# Fitting a nanobody to a histidine kinase

How can a binder grip a surface where charged side chains lie among hydrophobic ones? Covering a hydrophobic patch releases water, but covering a charge is costly unless a partner replaces that water. Here the problem is posed by a signal transduction histidine kinase from Pseudomonadota, possibly a single domain of it.

Target sequence: MRNGLRALATAVALTLAAPAAAEEPSATVDEVIAKVLEAAKFLHDKGQAGFSDFNNSARWVWKDSYVFVFSCRDDRMIAHPLRPDLVGRPILQMEDEKGTMLFQDLCAAGEGAGGGWVEYWWPRPGEAKASRKISYTQSTQVSFQPDVRVAAGIYDDSMTVEQLDARAERAVMPQKDAP

Starting nanobody: QVQLVESGGGLVQAGDSLRLSCAASGRDSDYLAMGWFRQALGKEREFVAVIRRSSGRTYYTDSVKGRFTISRDNAKNTVYLQMNSLKPEDTAVYYCARASGNIVLLGKDEADYDYWGQGTQVTVSS

All structures and changes in binding described here are computed, not measured. Residues are numbered sequentially along each chain, without an antibody scheme. Each variant is built from and compared with the current lead, the best design so far.

## CDR2 and CDR3 at the target's loops

What happens when R57Y, Y59D and L106T are made together? The binder's Arg57 forms a salt bridge with the target's Glu95, hydrogen-bonds to the Gly99 backbone and rests on Met101. Binder Tyr59 lies against target Gln93, and binder Leu106 against target Pro90.

Predicted binding is weaker, so the starting design stays. The variant has no reliable modelled placement, and the loss cannot be assigned to one substitution.

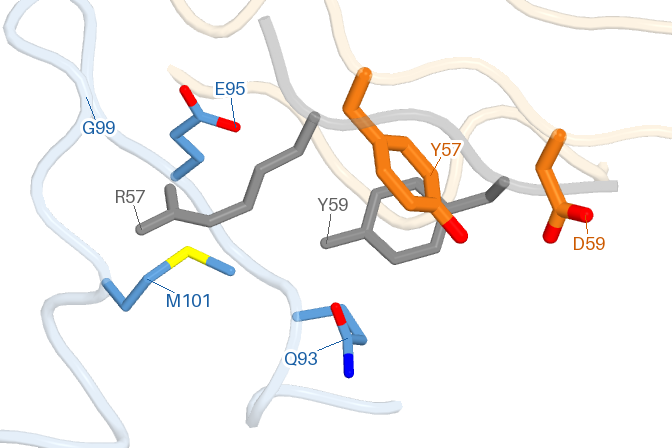
R57Y and Y59D near target Gln93, Glu95, Gly99 and Met101, with old side chains gray, new ones orange and target residues blue. Here and below, any dashes link polar atoms that lie close in one sampled model; the text counts only contacts that most of the models share.

What does S54A do? In CDR2, Ser54 hydrogen-bonds to the backbone of target Glu97 and leans on Lys98.

Predicted binding is much stronger, and this becomes the current lead. Ala54 gives up the hydrogen bond but keeps the Lys98 contact, perhaps because a methyl group is cheaper to bury than a hydroxyl. CDR3 also shifts: binder Val104 now meets target Met94, Glu95 and Trp122, while binder Ile103 leaves Met94, Asp96 and Trp122.

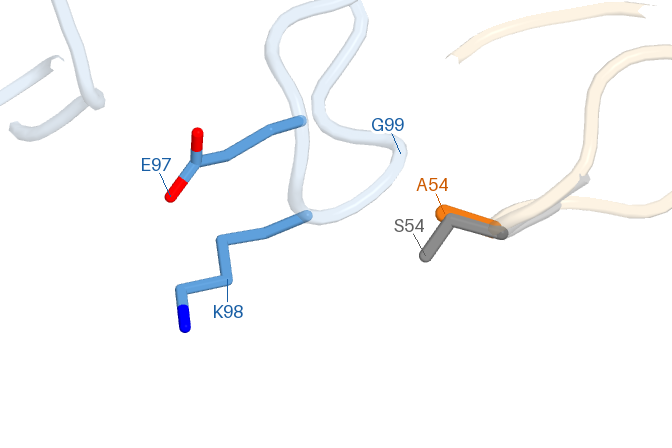
S54A beside target Glu97, Lys98 and Gly99.

How does N102F fare in CDR3? In the current lead, Asn102 sits against target Lys129 and Ala130.

The variant is dropped, with far weaker predicted binding and no trustworthy model of the complex. The ring may be too bulky for this spot.

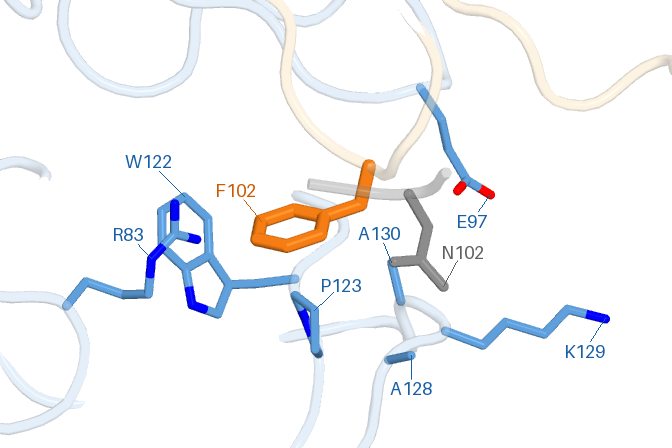
N102F among target Arg83, Glu97, Trp122, Pro123, Ala128, Lys129 and Ala130.

What about R52K, S55N, R57H and N102L together? Binder Arg52, Ser55 and Arg57 all bond to target Glu95, with Arg52 also reaching the Gln93 backbone. Binder Asn102 still adjoins target Lys129 and Ala130.

Predicted binding again becomes much weaker, and the current lead stands. The variant's position is uncertain, so disruption around Glu95 and crowding at binder position 102 are both only possibilities.

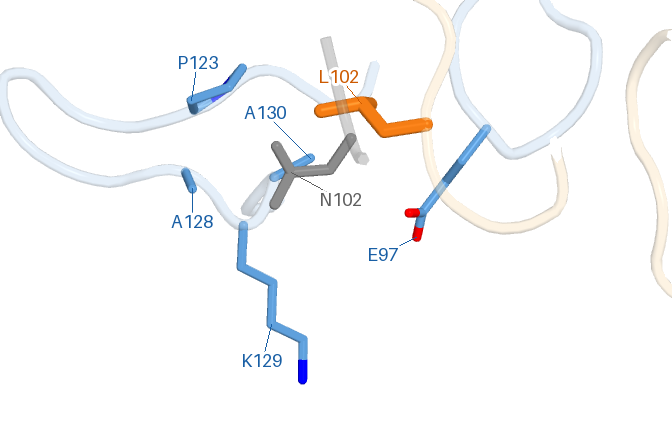
N102L near target Glu97, Pro123, Ala128, Lys129 and Ala130.

Does L105I make a difference? At this stage, binder Leu105 only grazes target Glu95.

Predicted binding is essentially unchanged, and leucine stays. Ile105 merely brushes target Gln93, Met94 and Glu95, while binder Val104 loses its packing against Glu95. Side-chain shape probably matters little with so little contact.

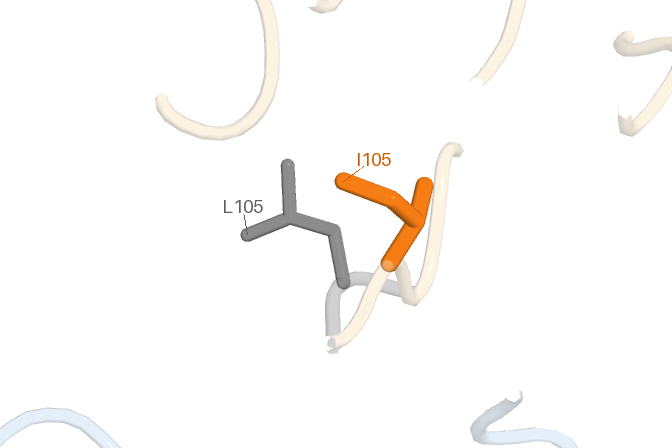
L105I, with no target residue near enough to be drawn.

What follows from S55I, R57K and Y59K? These replace the binder's Ser55 hydrogen bond to target Glu95, Arg57's contacts with Glu95, Gly99 and Met101, and Tyr59's packing on Gln93.

Far weaker predicted binding rules the variant out, and no dependable arrangement emerges. Isoleucine lacks serine's hydroxyl and lysine offers fewer hydrogen bonds than arginine, but neither effect is isolated.

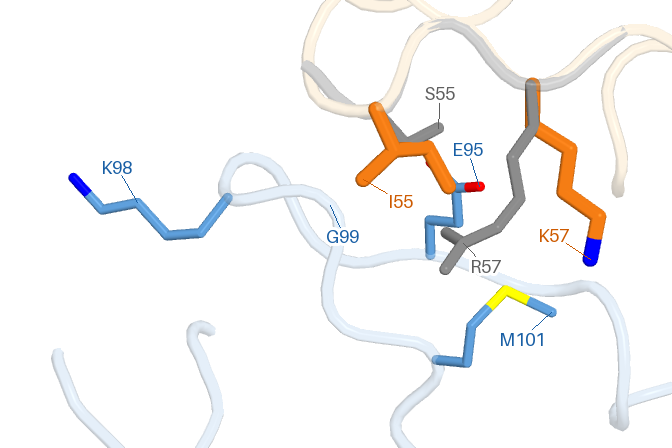
R57K and S55I near target Glu95, Lys98, Gly99 and Met101, with the variant overlaid on the earlier design's pose.

## CDR3 and the surface around target Met94

How do I103F and L106D work as a pair? Binder Ile103 currently touches target Pro123, and binder Leu106 covers target Arg89, Pro90 and Met94.

Predicted binding is stronger, and both are carried forward. Phe103 nestles against target Arg83, Leu86, Met94 and Trp122, while Asp106 contacts Gln93. Binder Val104 trades its packing for a backbone hydrogen bond with target Glu95. Binder Asn102 gains a similar bond with target Glu97 and touches Pro123. The ring plausibly suits this largely hydrophobic patch, though the pair shares the credit.

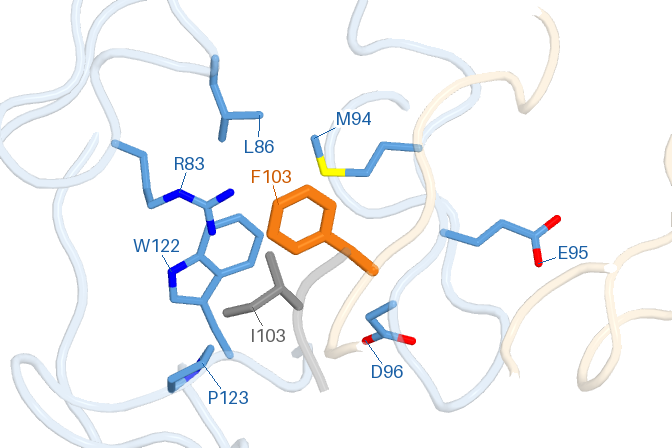
I103F among target Arg83, Leu86, Met94, Glu95, Asp96, Trp122 and Pro123.

What is the effect of L105D? Binder Leu105 now lies against target Leu86, Arg89 and Met94.

Predicted binding turns out much weaker, so leucine remains. Asp105 forms a salt bridge with Arg89 but loses the hydrophobic packing. Binder Asn102 also loses its hydrogen bonds to target Glu97 and Ala128, and binder Phe103 parts from target Arg83. The charge pair apparently cannot make up for these losses.

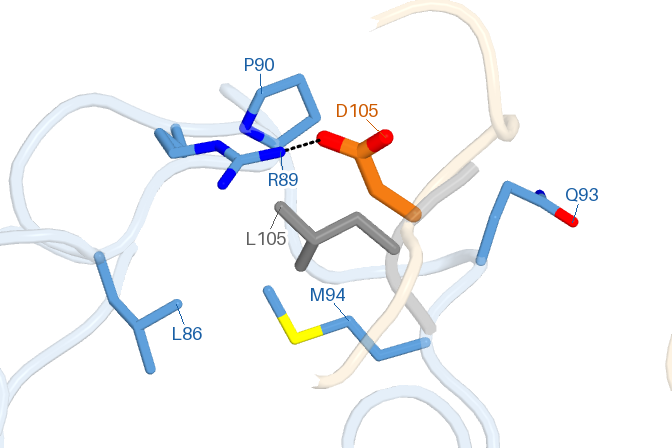
L105D near target Leu86, Arg89, Pro90, Gln93 and Met94.

## Around target Glu95

How much does R52L change? Binder Arg52 packs against target Glu95, forms a salt bridge with it and hydrogen-bonds to the Gln93 backbone.

Predicted binding holds about level, and arginine is retained. Leu52 keeps only the packing, and binder Arg57 loses its bond to target Gly99. A new backbone hydrogen bond between binder Leu105 and target Met94 may compensate. The salt bridge from position 52 seems dispensable here.

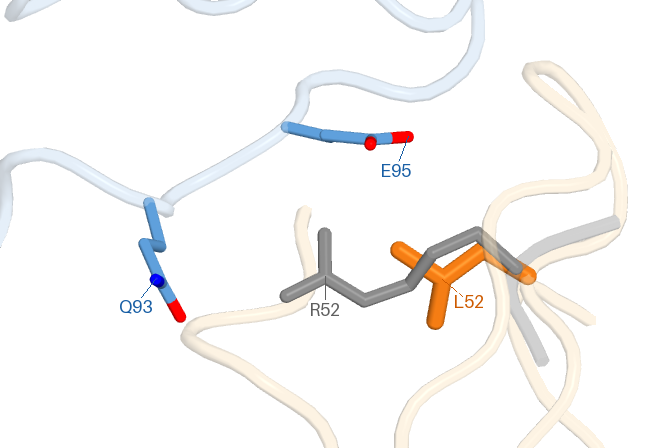
R52L beside target Gln93 and Glu95.

Where do R52N, N102S and V104R take the design? Besides Arg52's contacts, these involve binder Asn102, which hydrogen-bonds to the target backbone at Glu97 and Ala128 and touches Pro123, and binder Val104, backbone-paired with target Glu95.

The result is weaker predicted binding, and none is kept. Asn52 hydrogen-bonds to Glu95, while Arg104 preserves the backbone pairing and takes over the salt bridge and the Gln93 bond. Ser102 loses the Ala128 bond. With so much preserved, the contacts do not clearly explain the decline.

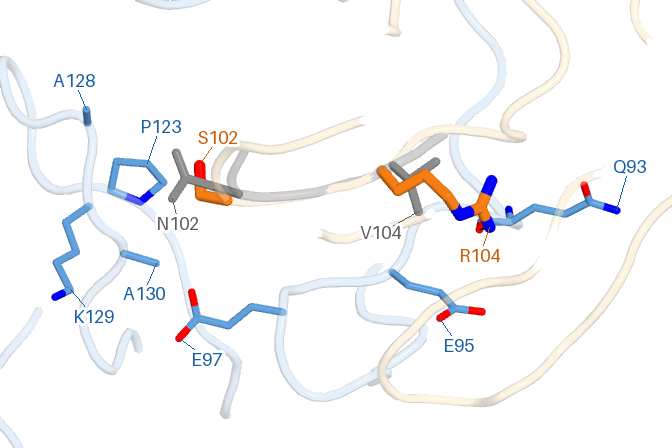
N102S and V104R near target Gln93, Glu95, Glu97, Pro123, Ala128, Lys129 and Ala130.

## Along CDR3 and its neighbouring loops

What does L105I do in the present setting, where binder Leu105 rests on target Leu86, Arg89 and Met94?

This time predicted binding is stronger, and Ile105 joins the current lead. It keeps those contacts, adds Pro90 and pairs its backbone with Met94. At target Gln93, a hydrogen bond from binder Lys108 replaces the contact from Asp106. Isoleucine's branching probably matters now because this position sits against the target.

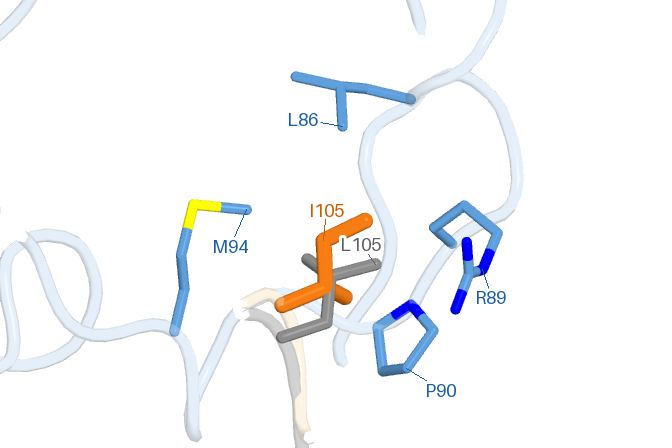
L105I beside target Leu86, Arg89, Pro90 and Met94.

What comes of L32I, R57Q, N102A and D112E? Binder Leu32, in CDR1, touches target Glu97, and binder Arg57 engages target Glu95 and Met101. Binder Asn102 contacts target Glu97, Pro123, Ala128 and Ala130, while binder Asp112 forms a salt bridge with target Arg89.

Predicted binding grows stronger, and all four are adopted. Yet Ile32 and Gln57 make no lasting contact, Glu112 hardly reaches Arg89, and Ala102 keeps only the Glu97 backbone bond and Pro123 packing. The Ile105–Pro90 and Lys108–Gln93 contacts also go. New hydrogen bonds, from binder Arg53 to the target's Glu97 backbone and from the binder's Ser55 backbone to target Glu95, may help, but the cause is unclear.

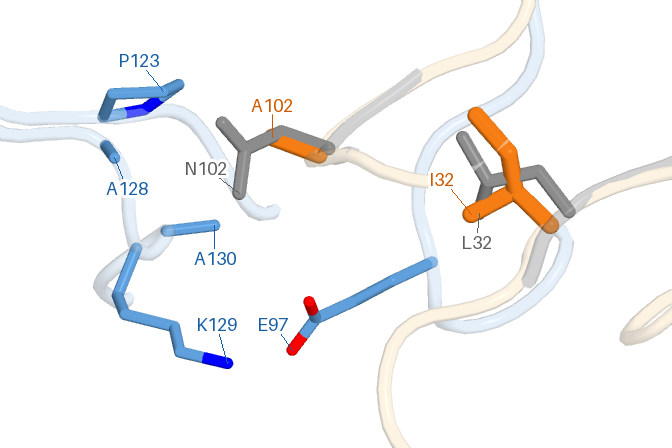
N102A and L32I near target Glu97, Pro123, Ala128, Lys129 and Ala130.

How do S55T, F103I, V104L and D106F fare together? Binder Ser55 and Val104 hydrogen-bond to target Glu95, and binder Phe103 occupies the patch by target Trp122. Binder Asp106 only skims target Arg89, Pro90 and Gln93.

Predicted binding is far weaker, and the set is discarded. No convincing complex is modelled, so loss of the ring at 103 is just one suspect.

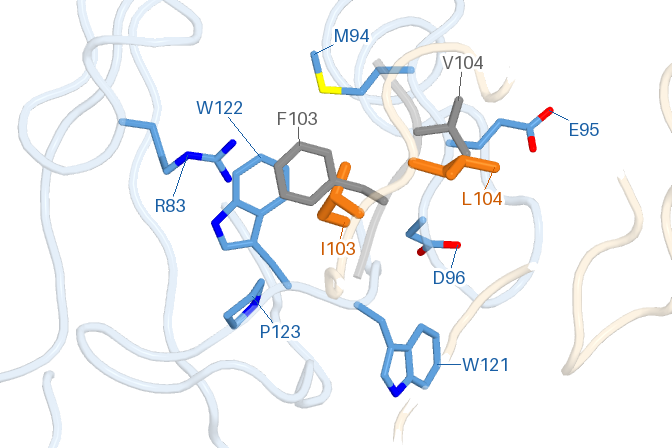
F103I and V104L near target Arg83, Met94, Glu95, Asp96, Trp121, Trp122 and Pro123.

What about A54S, A102D and F103I? Binder Ala54 touches target Lys98, binder Ala102 meets target Glu97 and Pro123, and binder Phe103 spans target Arg83, Leu86, Met94 and Trp122.

The current lead stays, since predicted binding is much weaker. Ser54 regains its Glu97 backbone bond, while binder Arg53 loses its own. Asp102 bonds to target Lys129 and Ala130 but brings negative charge close to Glu97. Ile103 touches Met94, Asp96 and Trp122, missing Arg83 and Leu86. Repulsion, poorer packing and the restored serine could each contribute, despite a new salt bridge from binder Glu112 to target Arg89.

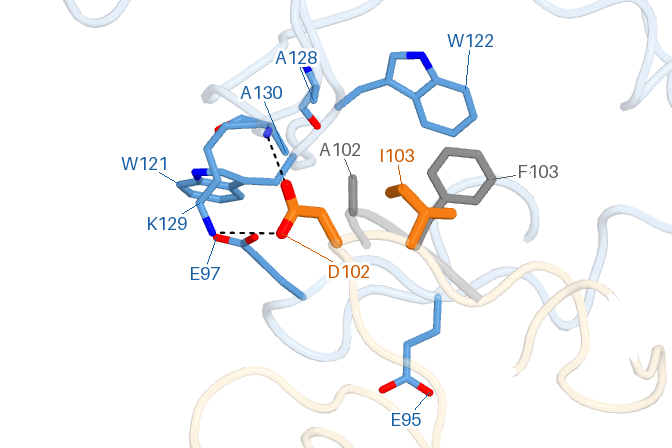
F103I and A102D near target Glu95, Glu97, Trp121, Trp122, Ala128, Lys129 and Ala130.

What results from Q57R, Y59D and E112D? Binder Gln57 has no persistent contact, while binder Tyr59 and Glu112 only just reach target Gln93 and Arg89, respectively.

Stronger predicted binding makes this the current lead. Arg57 recovers its contacts with target Glu95, Gly99 and Met101, and Asp112 its salt bridge with Arg89. Binder Ile105 regains target Pro90, although binder Arg53 releases target Glu97. Asp59 makes no steady contact. The restored charge pairs are a likely, though not isolated, explanation.

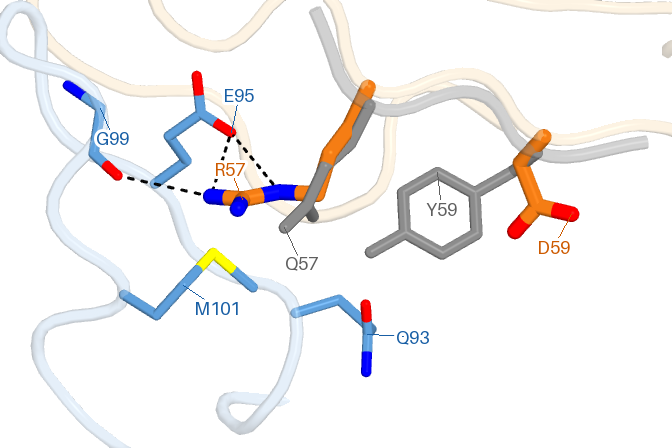
Q57R and Y59D near target Gln93, Glu95, Gly99 and Met101.

## What this target wants

This last variant is the best overall, with a confidently modelled interface and much stronger predicted binding than the start. It carries L32I, S54A, Y59D, N102A, I103F, L105I and L106D.

Final nanobody: QVQLVESGGGLVQAGDSLRLSCAASGRDSDYIAMGWFRQALGKEREFVAVIRRASGRTDYTDSVKGRFTISRDNAKNTVYLQMNSLKPEDTAVYYCARASGAFVIDGKDEADYDYWGQGTQVTVSS

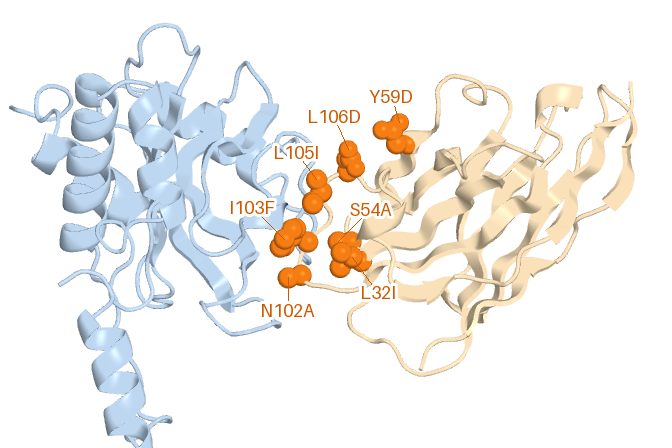
The final complex, with the target pale blue, the binder pale orange and side chains that differ from the start as orange spheres.

The predictions favor a hydrophobic CDR3 centre, with Phe103 against the target's Arg83, Leu86, Met94 and Trp122, and Ile105 against its Leu86, Arg89, Pro90 and Met94. Binder positions 102, 104 and 105 pair their backbones with target Glu97, Glu95 and Met94. Alanine is favored over serine at binder position 54, and also fits at 102.

Polar partners surround this centre. Binder Arg52, Ser55 and Arg57 hold target Glu95, although leucine is tolerated at 52, and binder Asp109 and Asp112 pair with target Arg89.

The predictions argue most directly against phenylalanine at binder position 102 and aspartate at 105. They also caution against aspartate at 102, giving up Phe103 or replacing Ser55, though that evidence comes only from combined substitutions.